The binder covers a surface of strands and loops, bordered by a helix, on NADH dehydrogenase [ubiquinone] 1 alpha subcomplex assembly factor 3 from Rhodobacterales. This surface offers exposed backbone, hydrophobic side chains and charged groups to an antibody Fv. All structures and binding effects described here come from computation rather than experiment.

Target sequence: MEINEVSFNGQPPVDSYGPGFFRVSNIIHKGALFLTLKGSIDWTGLDDLAAIIENKDDYDVVFIGMGKEISPLPKAISNRLEKAGVPFEVMNSPSACRTYNVLLSEERRVGLAVLPI

Starting Fv: VH: EVQLQESGPSLVKPSQTLSLTCSVTGDSDKDDLWSWIRKFPGNKLEYMGYIDDDGDYYYHPSLKSRISITRDTSKNQYYLQLNSVTTEDTATYYCASGAELVWGAGTTVTVSS VL: DIVLTQSPATLSVTPGDSVSLSCRASQSFGKNLHWYQQKSHESPRLLIKYASELVSGIPSRFSGSGSGTDFTLSINSVETEDFGMYFCQQSLEVPLTFGGGTKLEIK

Co-folded model of the target and the binder:
Amino acid sequence: MEINEVSFNGQPPVDSYGPGFFRVSNIIHKGALFLTLKGSIDWTGLDDLAAIIENKDDYDVVFIGMGKEISPLPKAISNRLEKAGVPFEVMNSPSACRTYNVLLSEERRVGLAVLPI
Amino acid sequence: EVQLQESGPSLVKPSQTLSLTCSVTGDSDKDDLWSWIRKFPGNKLEYMGYIDDDGDYYYHPSLKSRISITRDTSKNQYYLQLNSVTTEDTATYYCASGAELVWGAGTTVTVSS
Amino acid sequence: DIVLTQSPATLSVTPGDSVSLSCRASQSFGKNLHWYQQKSHESPRLLIKYASELVSGIPSRFSGSGSGTDFTLSINSVETEDFGMYFCQQSLEVPLTFGGGTKLEIK
């Protein structure tokens, strides 16, 4: 096991991303990606808020990536997350991946929920 | 360990199509990105694009109308085709795999009349 | 695109000197940065992956550090075989991007 490929809680960083994919632990994930301390979680995107809510105790904040461009989270979604007590920050998916990797490397408890670019 | 070797012409005339082959040997059973990269005179490196194991591809926007990356999984080869070349396309061309790149040996292509 | 800026462009040293080469990123992105050596007429040789992980077979006088935007390759006691070009590469975002390089040359 390479030292830099093992996160402090078994939680992987994003290795790479490009159009339509995220690479995590040398596995290419096509489409949306949700990462917590449990690793990658089956997630179809923002139509599946239950996955984010059910895992809210795994992170102090989840970074939600809205795809290639900066886009606001639909109000119905943000309201539901807020009512469920989910701590989140919204940004485009590249920024979310970068922020997640930086904070994970600083041993912060963070999650990542990103739409493909 | 994956090993990569480029082959193709060293001299191409302007307006023609540059065609290169990357031959892949060794252990390649993980998902990976199969890339083409070129180094211009003056040592500037340019990422041209990739093809992945599913056949999905990416082309750098500056090359998008001229570039094609394809593969033949039965031969463990992937290919670069660059149309309508000019002298500005003179470079050393590398195939490369992964994200922390494993590089081929490189092949120098000169575009001149 | 993540832009990588290397400095200095040229570094002239005497064998035995210790040196540091800099790679600065336009955006903070963690540790997905790799260092290569390229000598004349050779393909790039991976030295350091993920900012600080020394690749098997690379001499221990090479080391890497940094995260986010500022990354350093260090060579303790440069040897004559170390002269050549060094460049950094980020692997997080397609297109993959490269620094402009630092030429390490004999003084």
């Amino acid at each position: 096991m390479e030292i830099n490929e093992v996160s402090f809680n078994g939680q992987p960083p994003v290795d790479s991303y490009g159009p339509g994919f995220f690479r995590v632990s040398n596995i290419i994930h096509k489409g949306a990606l949700f990462l917590t301390l449990k690793g990658s979680i089956d997630w179809t995107g923002l139509d599946d808020l239950a996955a984010i809510i059910e895992n809210k105790d795994d992170y102090d904040v989840v970074f939600i990536g809205m795809g290639k461009e900066i886009s606001p989270l639909p109000k119905a979604i943000s309201n539901r997350l807020e009512k469920a007590g989910v701590p989140f920050e919204v940004m485009n998916s590249p920024s979310a991946c970068r922020t997640y990797n930086v904070l994970l490397s600083e041993e912060r408890r963070v999650g990542l929920a990103v739409l493909p670019i | 360990e994956v090993q990569l070797q480029e082959s193709g012409p060293s001299l191409v005339k302007p307006s023609q199509t540059l065609s290169l082959t990357c031959s892949v040997t060794g252990d390649s059973d993980k998902d990976d990105l199969w890339s083409w990269i070129r180094k211009f005179p003056g040592n500037k490196l340019e990422y041209m694009g990739y093809i992945d194991d599913d056949g999905d591809y990416y082309y750098h926007p500056s090359l998008k109308s001229r570039i094609s990356i394809t593969r033949d999984t039965s031969k463990n080869q992937y290919y670069l085709q660059l149309n309508s070349v000019t002298t500005e396309d003179t470079a050393t061309y590398y195939c490369a795999s992964g994200a922390e790149l494993v590089w081929g040996a490189g092949t120098t292509v000169t575009v001149s009349s | 695109d993540i832009v990588l800026t290397q400095s200095p462009a040229t570094l002239s040293v005497t064998p035995g000197d210790s040196v540091s080469l800099s790679c600065r990123a336009s955006q903070s992105f963690g540790k997905n940065l790799h260092w290569y050596q390229q000598k004349s007429h050779e393909s790039p040789r991976l030295l350091i992956k993920y900012a600080s992980e020394l690749v098997s077979g690379i001499p221990s006088r090479f080391s890497g550090s940094g995260s986010g935007t500022d990354f350093t390759l260090s060579i303790n006691s440069v040897e004559t075989e170390d002269f050549g070009m060094y460049f950094c590469q980020q692997s997080l975002e397609v297109p993959l991007t490269f620094g402009g390089g630092t030429k390490l040359e004999i003084k």

Heavy- and light-chain residues carry the prefixes H: and L:, and target residues have none. Numbering is sequential along each chain.

In the starting model, CDR-L3 pairs with the backbone of target Tyr17, while both it and CDR-L1 meet Arg98 on the helix. The heavy chain covers Pro19, Phe21 and Ile28 and sets three aspartates around Lys30. Each mutant is made from, and compared with, the best design so far, called the incumbent.

Problem. What does L:S28D, which adds a negative charge to CDR-L1, do to predicted affinity?

Solution. It changes little, and the incumbent stays. Serine and aspartate both only graze Arg98 and Val102. The new carboxylate forms no salt bridge with the arginine, so it is probably too peripheral to matter.

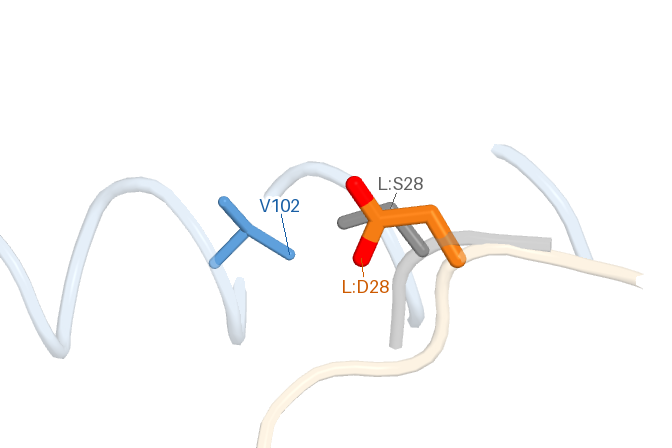
L:S28D beside Val102, with the old side chain gray, the new one orange and target residues blue. Only one of the repeated predictions is pictured each time, with dashes for its possible hydrogen bonds; the description keeps to bonds found in a majority of the models.

Problem. How does the design fare with L:E93L, glutamate to leucine in CDR-L3?

Solution. Computed binding goes down sharply. L:Glu93 lies against Tyr17, hydrogen-bonds to it and forms a salt bridge with Arg98. A leucine side chain can supply neither polar interaction, a likely cause of the drop, though the mutant cannot be placed reliably enough to read its contacts.

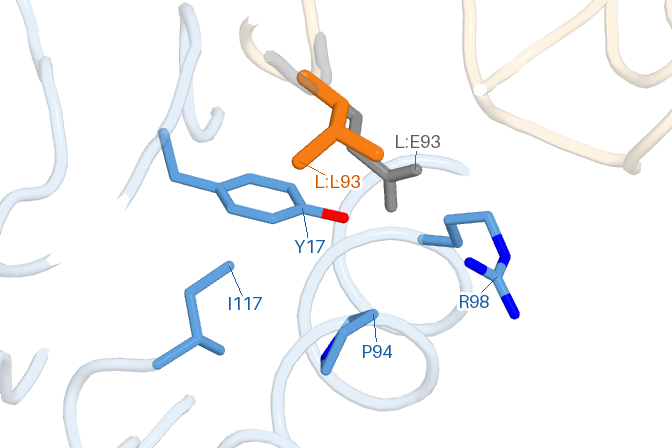
L:E93L with Tyr17, Pro94 and Arg98.

Problem. H:Y50P replaces a CDR-H2 tyrosine with proline. What follows?

Solution. Predicted affinity rises, and this mutant becomes the incumbent. The tyrosine rests on Phe21, whereas proline has no lasting contact with the target. H:Tyr58 switches from Pro19 to Phe21, so removing one ring may let another settle more usefully on this hydrophobic patch.

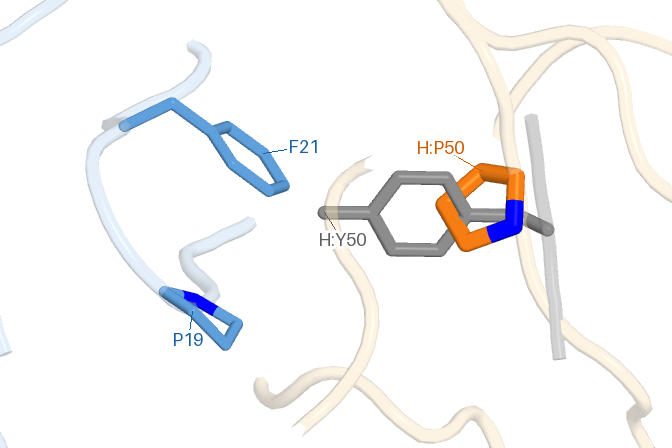
H:Y50P with Pro19 and Phe21.

Problem. Does it matter if L:L92I exchanges a CDR-L3 leucine for its isomer?

Solution. The substitution is favored by the calculation and joins H:Y50P in the incumbent. Both residues touch Tyr17 and share a backbone hydrogen bond with it, but isoleucine leans on Val14 in place of Arg98. L:Gln27 gains packing against Arg98 and H:Tyr58 regains Pro19, while H:Leu33 and L:Val94 lose some packing. Branching nearer the backbone may fit this strand better.

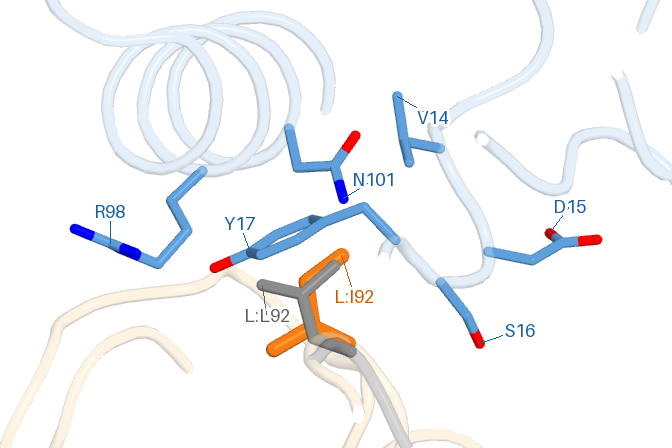
L:L92I among Val14, Tyr17 and Arg98.

Problem. What happens when H:Y58W enlarges an aromatic side chain in CDR-H2?

Solution. Predicted affinity falls, so tyrosine stays. Tryptophan keeps the Phe21 contact but trades packing against Pro19 for a hydrogen bond to its backbone. The larger ring may fit less comfortably, and a new hydrogen bond need not repay lost packing.

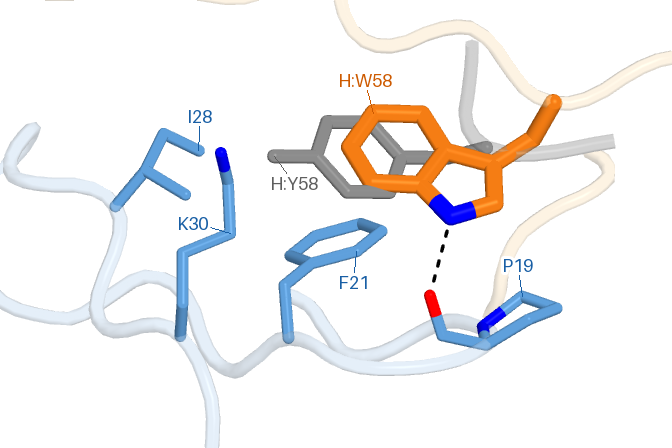
H:Y58W near Pro19 and Phe21.

Problem. L:E93M puts a flexible, uncharged methionine into CDR-L3. How does the mutant compare?

Solution. It is disfavored by the calculation. Methionine still lies against Tyr17 but lacks glutamate's hydrogen bond to it and the salt bridge to Arg98. Neighboring light-chain contacts with Val14 and Arg98 also disappear. Together with the leucine result, this suggests that hydrophobic bulk cannot replace the carboxylate.

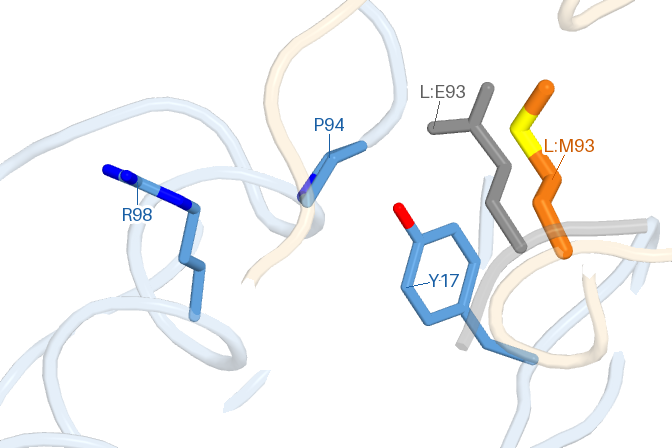
L:E93M with Tyr17, Pro94 and Arg98.

Problem. What is the effect of H:D56S, which turns one CDR-H2 aspartate into serine?

Solution. Predicted affinity falls steeply. The aspartate forms a salt bridge with Lys30, while the shorter, neutral serine finds no stable partner. H:Leu33 also loses Arg23 and Ile28, and H:Tyr58 loses Pro19, although H:Tyr57 picks up Phe21. This charge pair may help seat the surrounding heavy-chain loops.

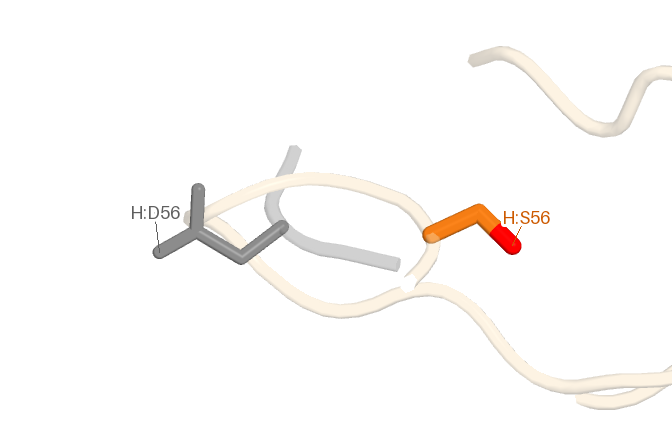
H:D56S, with the old binder laid onto the new pose and no target residue near enough to draw.

Problem. How does computed binding respond to a proline in CDR-L3, through L:S91P?

Solution. It goes down a long way. L:Ser91 makes a backbone hydrogen bond to Ser16, but proline merely brushes Asp15 and Ser16. The binder shifts, losing contacts that include the salt bridge from H:Asp32 to Arg23. Proline restricts the backbone and has no amide hydrogen, so it plausibly distorts a loop that pairs with the target strand.

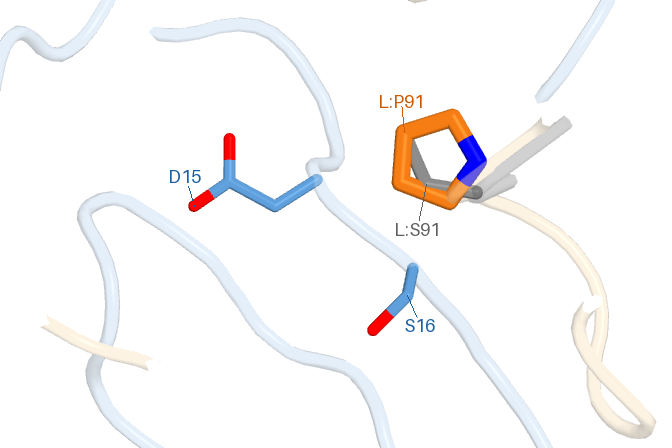
L:S91P beside Asp15 and Ser16.

Problem. L:V94A trims two methyl groups from CDR-L3. What is the result?

Solution. The calculation strongly disfavors it. Alanine retains both the backbone hydrogen bond with Tyr17 and the contact with Phe21, so its own contacts do not explain the size of the drop. Thinner packing may contribute, as may the loss of the bond from L:Ser91 to Ser16 and of the H:Tyr58 contact with Pro19.

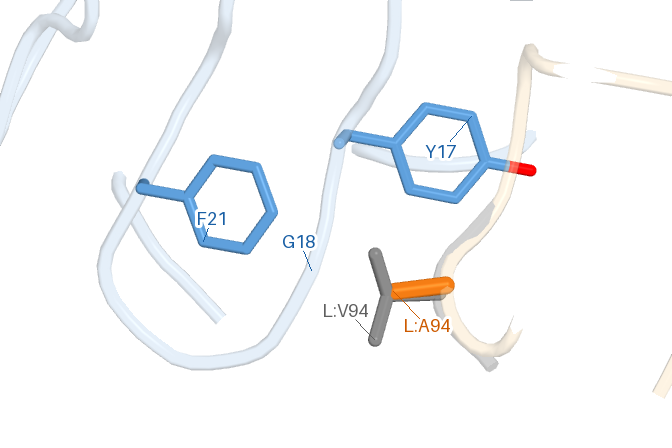
L:V94A with Tyr17, Gly18 and Phe21.

Problem. What comes of H:G98D, which gives a CDR-H3 glycine position an acidic side chain?

Solution. Computed binding goes up, and the substitution is carried forward in the incumbent. Neither residue touches the target consistently, so the benefit appears indirect. H:Asp31 gains packing against Ile27 and backbone-mediated hydrogen bonds with Arg23 and Ile28, while the salt bridge from H:Asp32 to Arg23 is among the contacts lost. CDR-H1 may be better seated, though the cause is unclear.

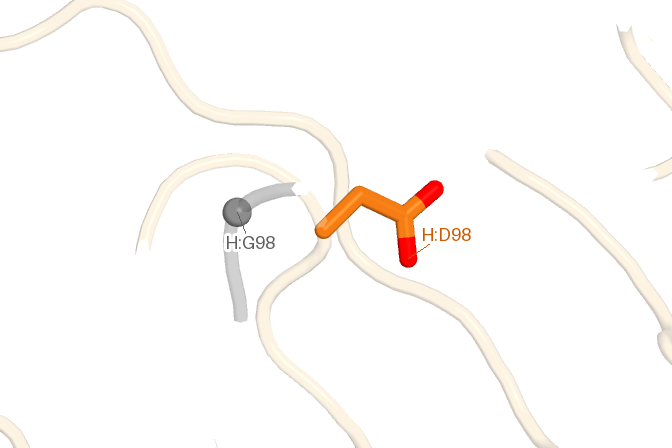
H:G98D, with no target residue close enough to be shown.

Problem. H:L33D swaps a CDR-H1 leucine for aspartate. Where does predicted affinity go?

Solution. It falls markedly. Leucine nestles among Phe21, Arg23 and Ile28. Aspartate does not pair with the arginine and instead ends up near the like charge of Glu2, with the binder displaced and CDR-H1 contacts to Asn26 broken. Lost hydrophobic packing and charge repulsion probably both contribute.

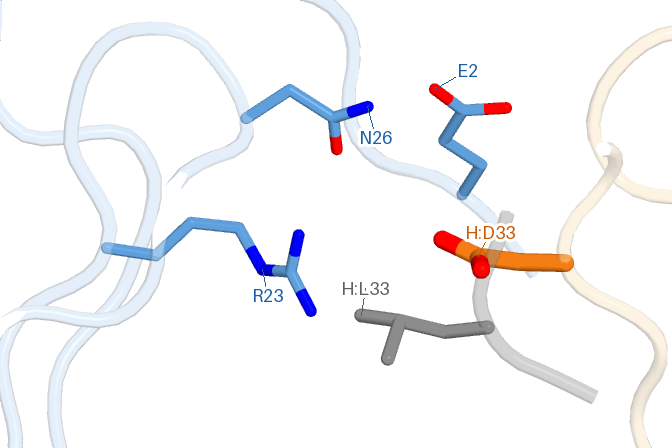
H:L33D with Glu2, Arg23 and Asn26, the old binder overlaid on the new pose.

Problem. What about the reverse exchange in CDR-H2, aspartate to leucine by H:D52L?

Solution. Computed binding holds about level, and the incumbent is kept. The salt bridge to Lys30 gives way to packing against Phe21 and Ile28. H:Tyr58 gains contact with Pro19, but H:Leu33 loses Arg23 and Ile28. The gains and losses seem to cancel at a position within reach of both charged and hydrophobic partners.

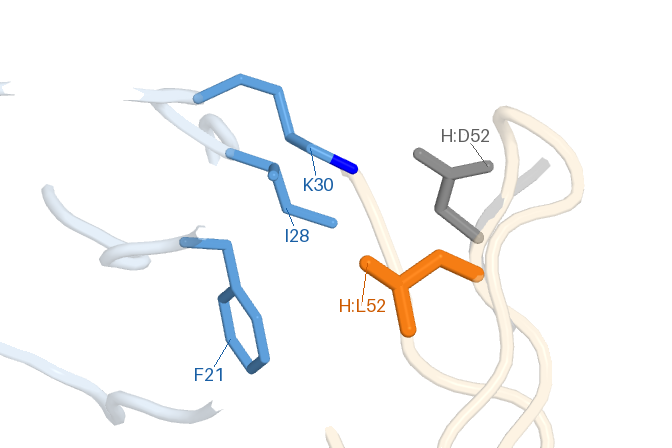
H:D52L with Phe21, Ile28 and Lys30.

Problem. How does H:K30Y, lysine to tyrosine in CDR-H1, fare?

Solution. The calculation has no clear preference, so lysine remains. Either residue rests against Asn26, though the mutant loses the backbone hydrogen bond from H:Asp31 to Arg23. The Asn26 contact apparently does not require a positive charge.

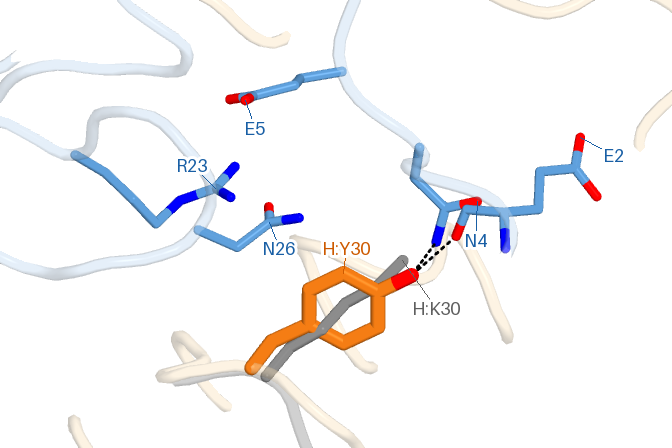
H:K30Y near Glu2, Arg23 and Asn26.

Problem. L:I92G removes a side chain from CDR-L3. What does the calculation make of it?

Solution. The mutant is heavily disfavored. Glycine preserves the backbone hydrogen bond with Tyr17 but gives up isoleucine's packing on Val14 and Tyr17. L:Gln27 and L:Phe29 also let go of Arg98, although L:Ser28 gains a bond to it. The side chain probably both fills space and steadies the neighboring loop.

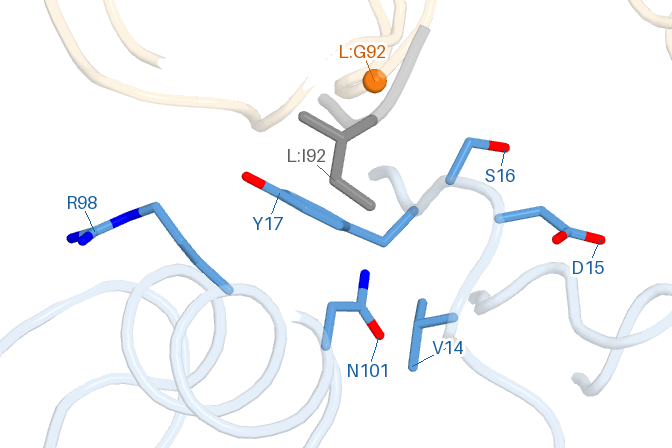
L:I92G among Val14, Tyr17 and Arg98.

Problem. What happens with H:D54A, which replaces a CDR-H2 aspartate with alanine?

Solution. Predicted affinity is essentially unchanged, and the incumbent stands. The salt bridge to Lys30 is gone, leaving only a glancing contact. H:Asp52 and H:Asp56 may be enough to satisfy the lysine. Comparison with H:D56S suggests that salt bridges to a single residue can differ greatly in value.

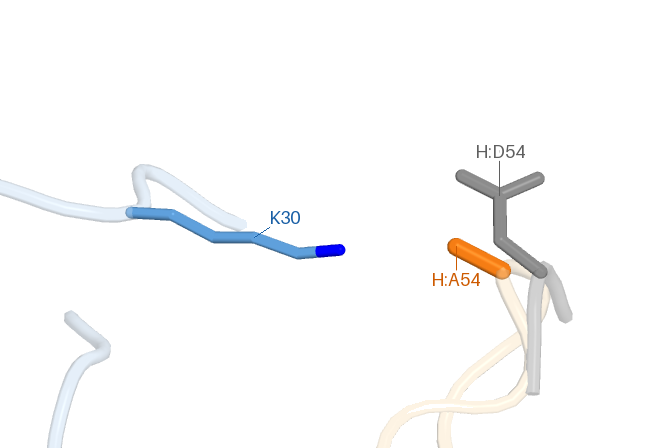
H:D54A beside target Lys30.

Problem. H:Y58F takes the hydroxyl off a CDR-H2 tyrosine. How does computed binding respond?

Solution. It stays much the same, so the substitution is not adopted. Phenylalanine keeps the Phe21 contact and also reaches Gly20 and Lys30, without evident benefit. The hydroxyl seems dispensable and, given the tryptophan result, ring size may matter more.

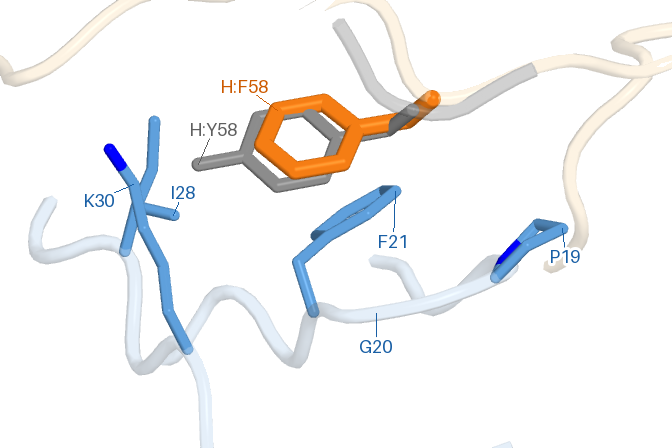
H:Y58F with Gly20, Phe21 and Lys30.

Problem. What does L:Y50H, tyrosine to histidine in CDR-L2, bring?

Solution. It is neither favored nor disfavored by the calculation, and tyrosine is retained. Histidine touches Val6, where tyrosine has no persistent target contact. This addition lies outside the main site and appears to be worth little.

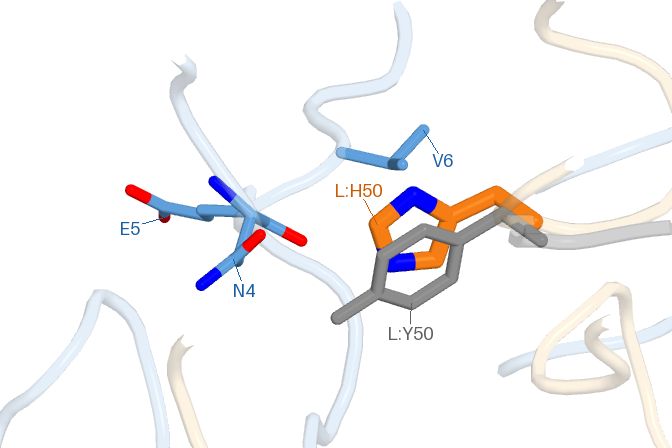
L:Y50H with Asn4, Glu5 and Val6.

Problem. L:N32K places a long, positively charged side chain in CDR-L1. What is the outcome?

Solution. Computed binding goes down, so asparagine stays. It hydrogen-bonds to the backbone of Asp15, whereas lysine lies against that residue without forming a salt bridge. Packing of H:Leu33 on Arg23 and of L:Val94 on Gly18 is lost too. A well-placed amide seems to serve better here than an opposite charge that is merely nearby.

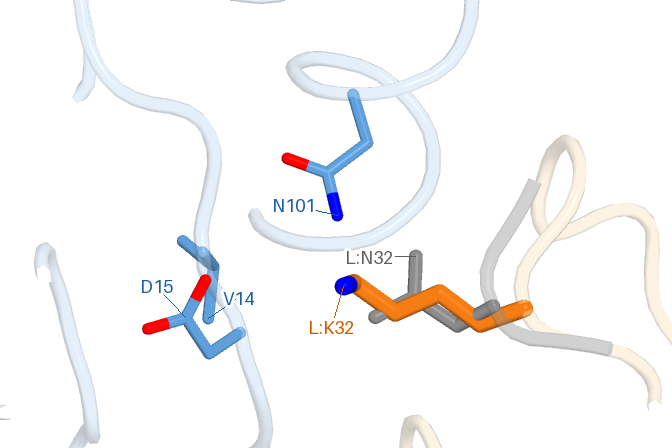
L:N32K with Val14, Asp15 and Asn101.

The best design overall carries H:Y50P, L:L92I and H:G98D. Its predicted affinity is far above that of the starting Fv, and its interface is modelled with confidence.

Final Fv: VH: EVQLQESGPSLVKPSQTLSLTCSVTGDSDKDDLWSWIRKFPGNKLEYMGPIDDDGDYYYHPSLKSRISITRDTSKNQYYLQLNSVTTEDTATYYCASDAELVWGAGTTVTVSS VL: DIVLTQSPATLSVTPGDSVSLSCRASQSFGKNLHWYQQKSHESPRLLIKYASELVSGIPSRFSGSGSGTDFTLSINSVETEDFGMYFCQQSIEVPLTFGGGTKLEIK

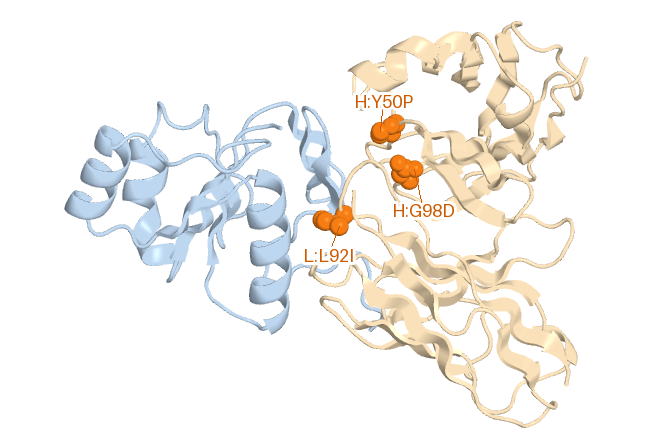
The whole final complex, with the target pale blue, the binder pale orange and side chains that differ from the start as orange spheres.

Against this target, the predictions favor a CDR-L3 that pairs with the backbone of Tyr17 and supports that pairing with side chains: L:Ile92 on Val14 and Tyr17, L:Val94 on Phe21, and the carboxylate of L:Glu93 linking Tyr17 and Arg98. Nearby, they prefer the amide of L:Asn32 at the Asp15 backbone.

In the heavy chain, they favor hydrophobic H:Leu33 against Phe21, Arg23 and Ile28, acidic H:Asp56 at target Lys30, and a single aromatic ring at H:58. H:Pro50 and H:Asp98 appear to help indirectly, while H:30, H:52, H:54, L:28 and L:50 each tolerate the one alternative tried. Predicted affinity is best preserved by avoiding proline at L:91, smaller residues at L:92 and L:94, loss of the acid at L:93 or H:56, aspartate at H:33, tryptophan at H:58 and lysine at L:32.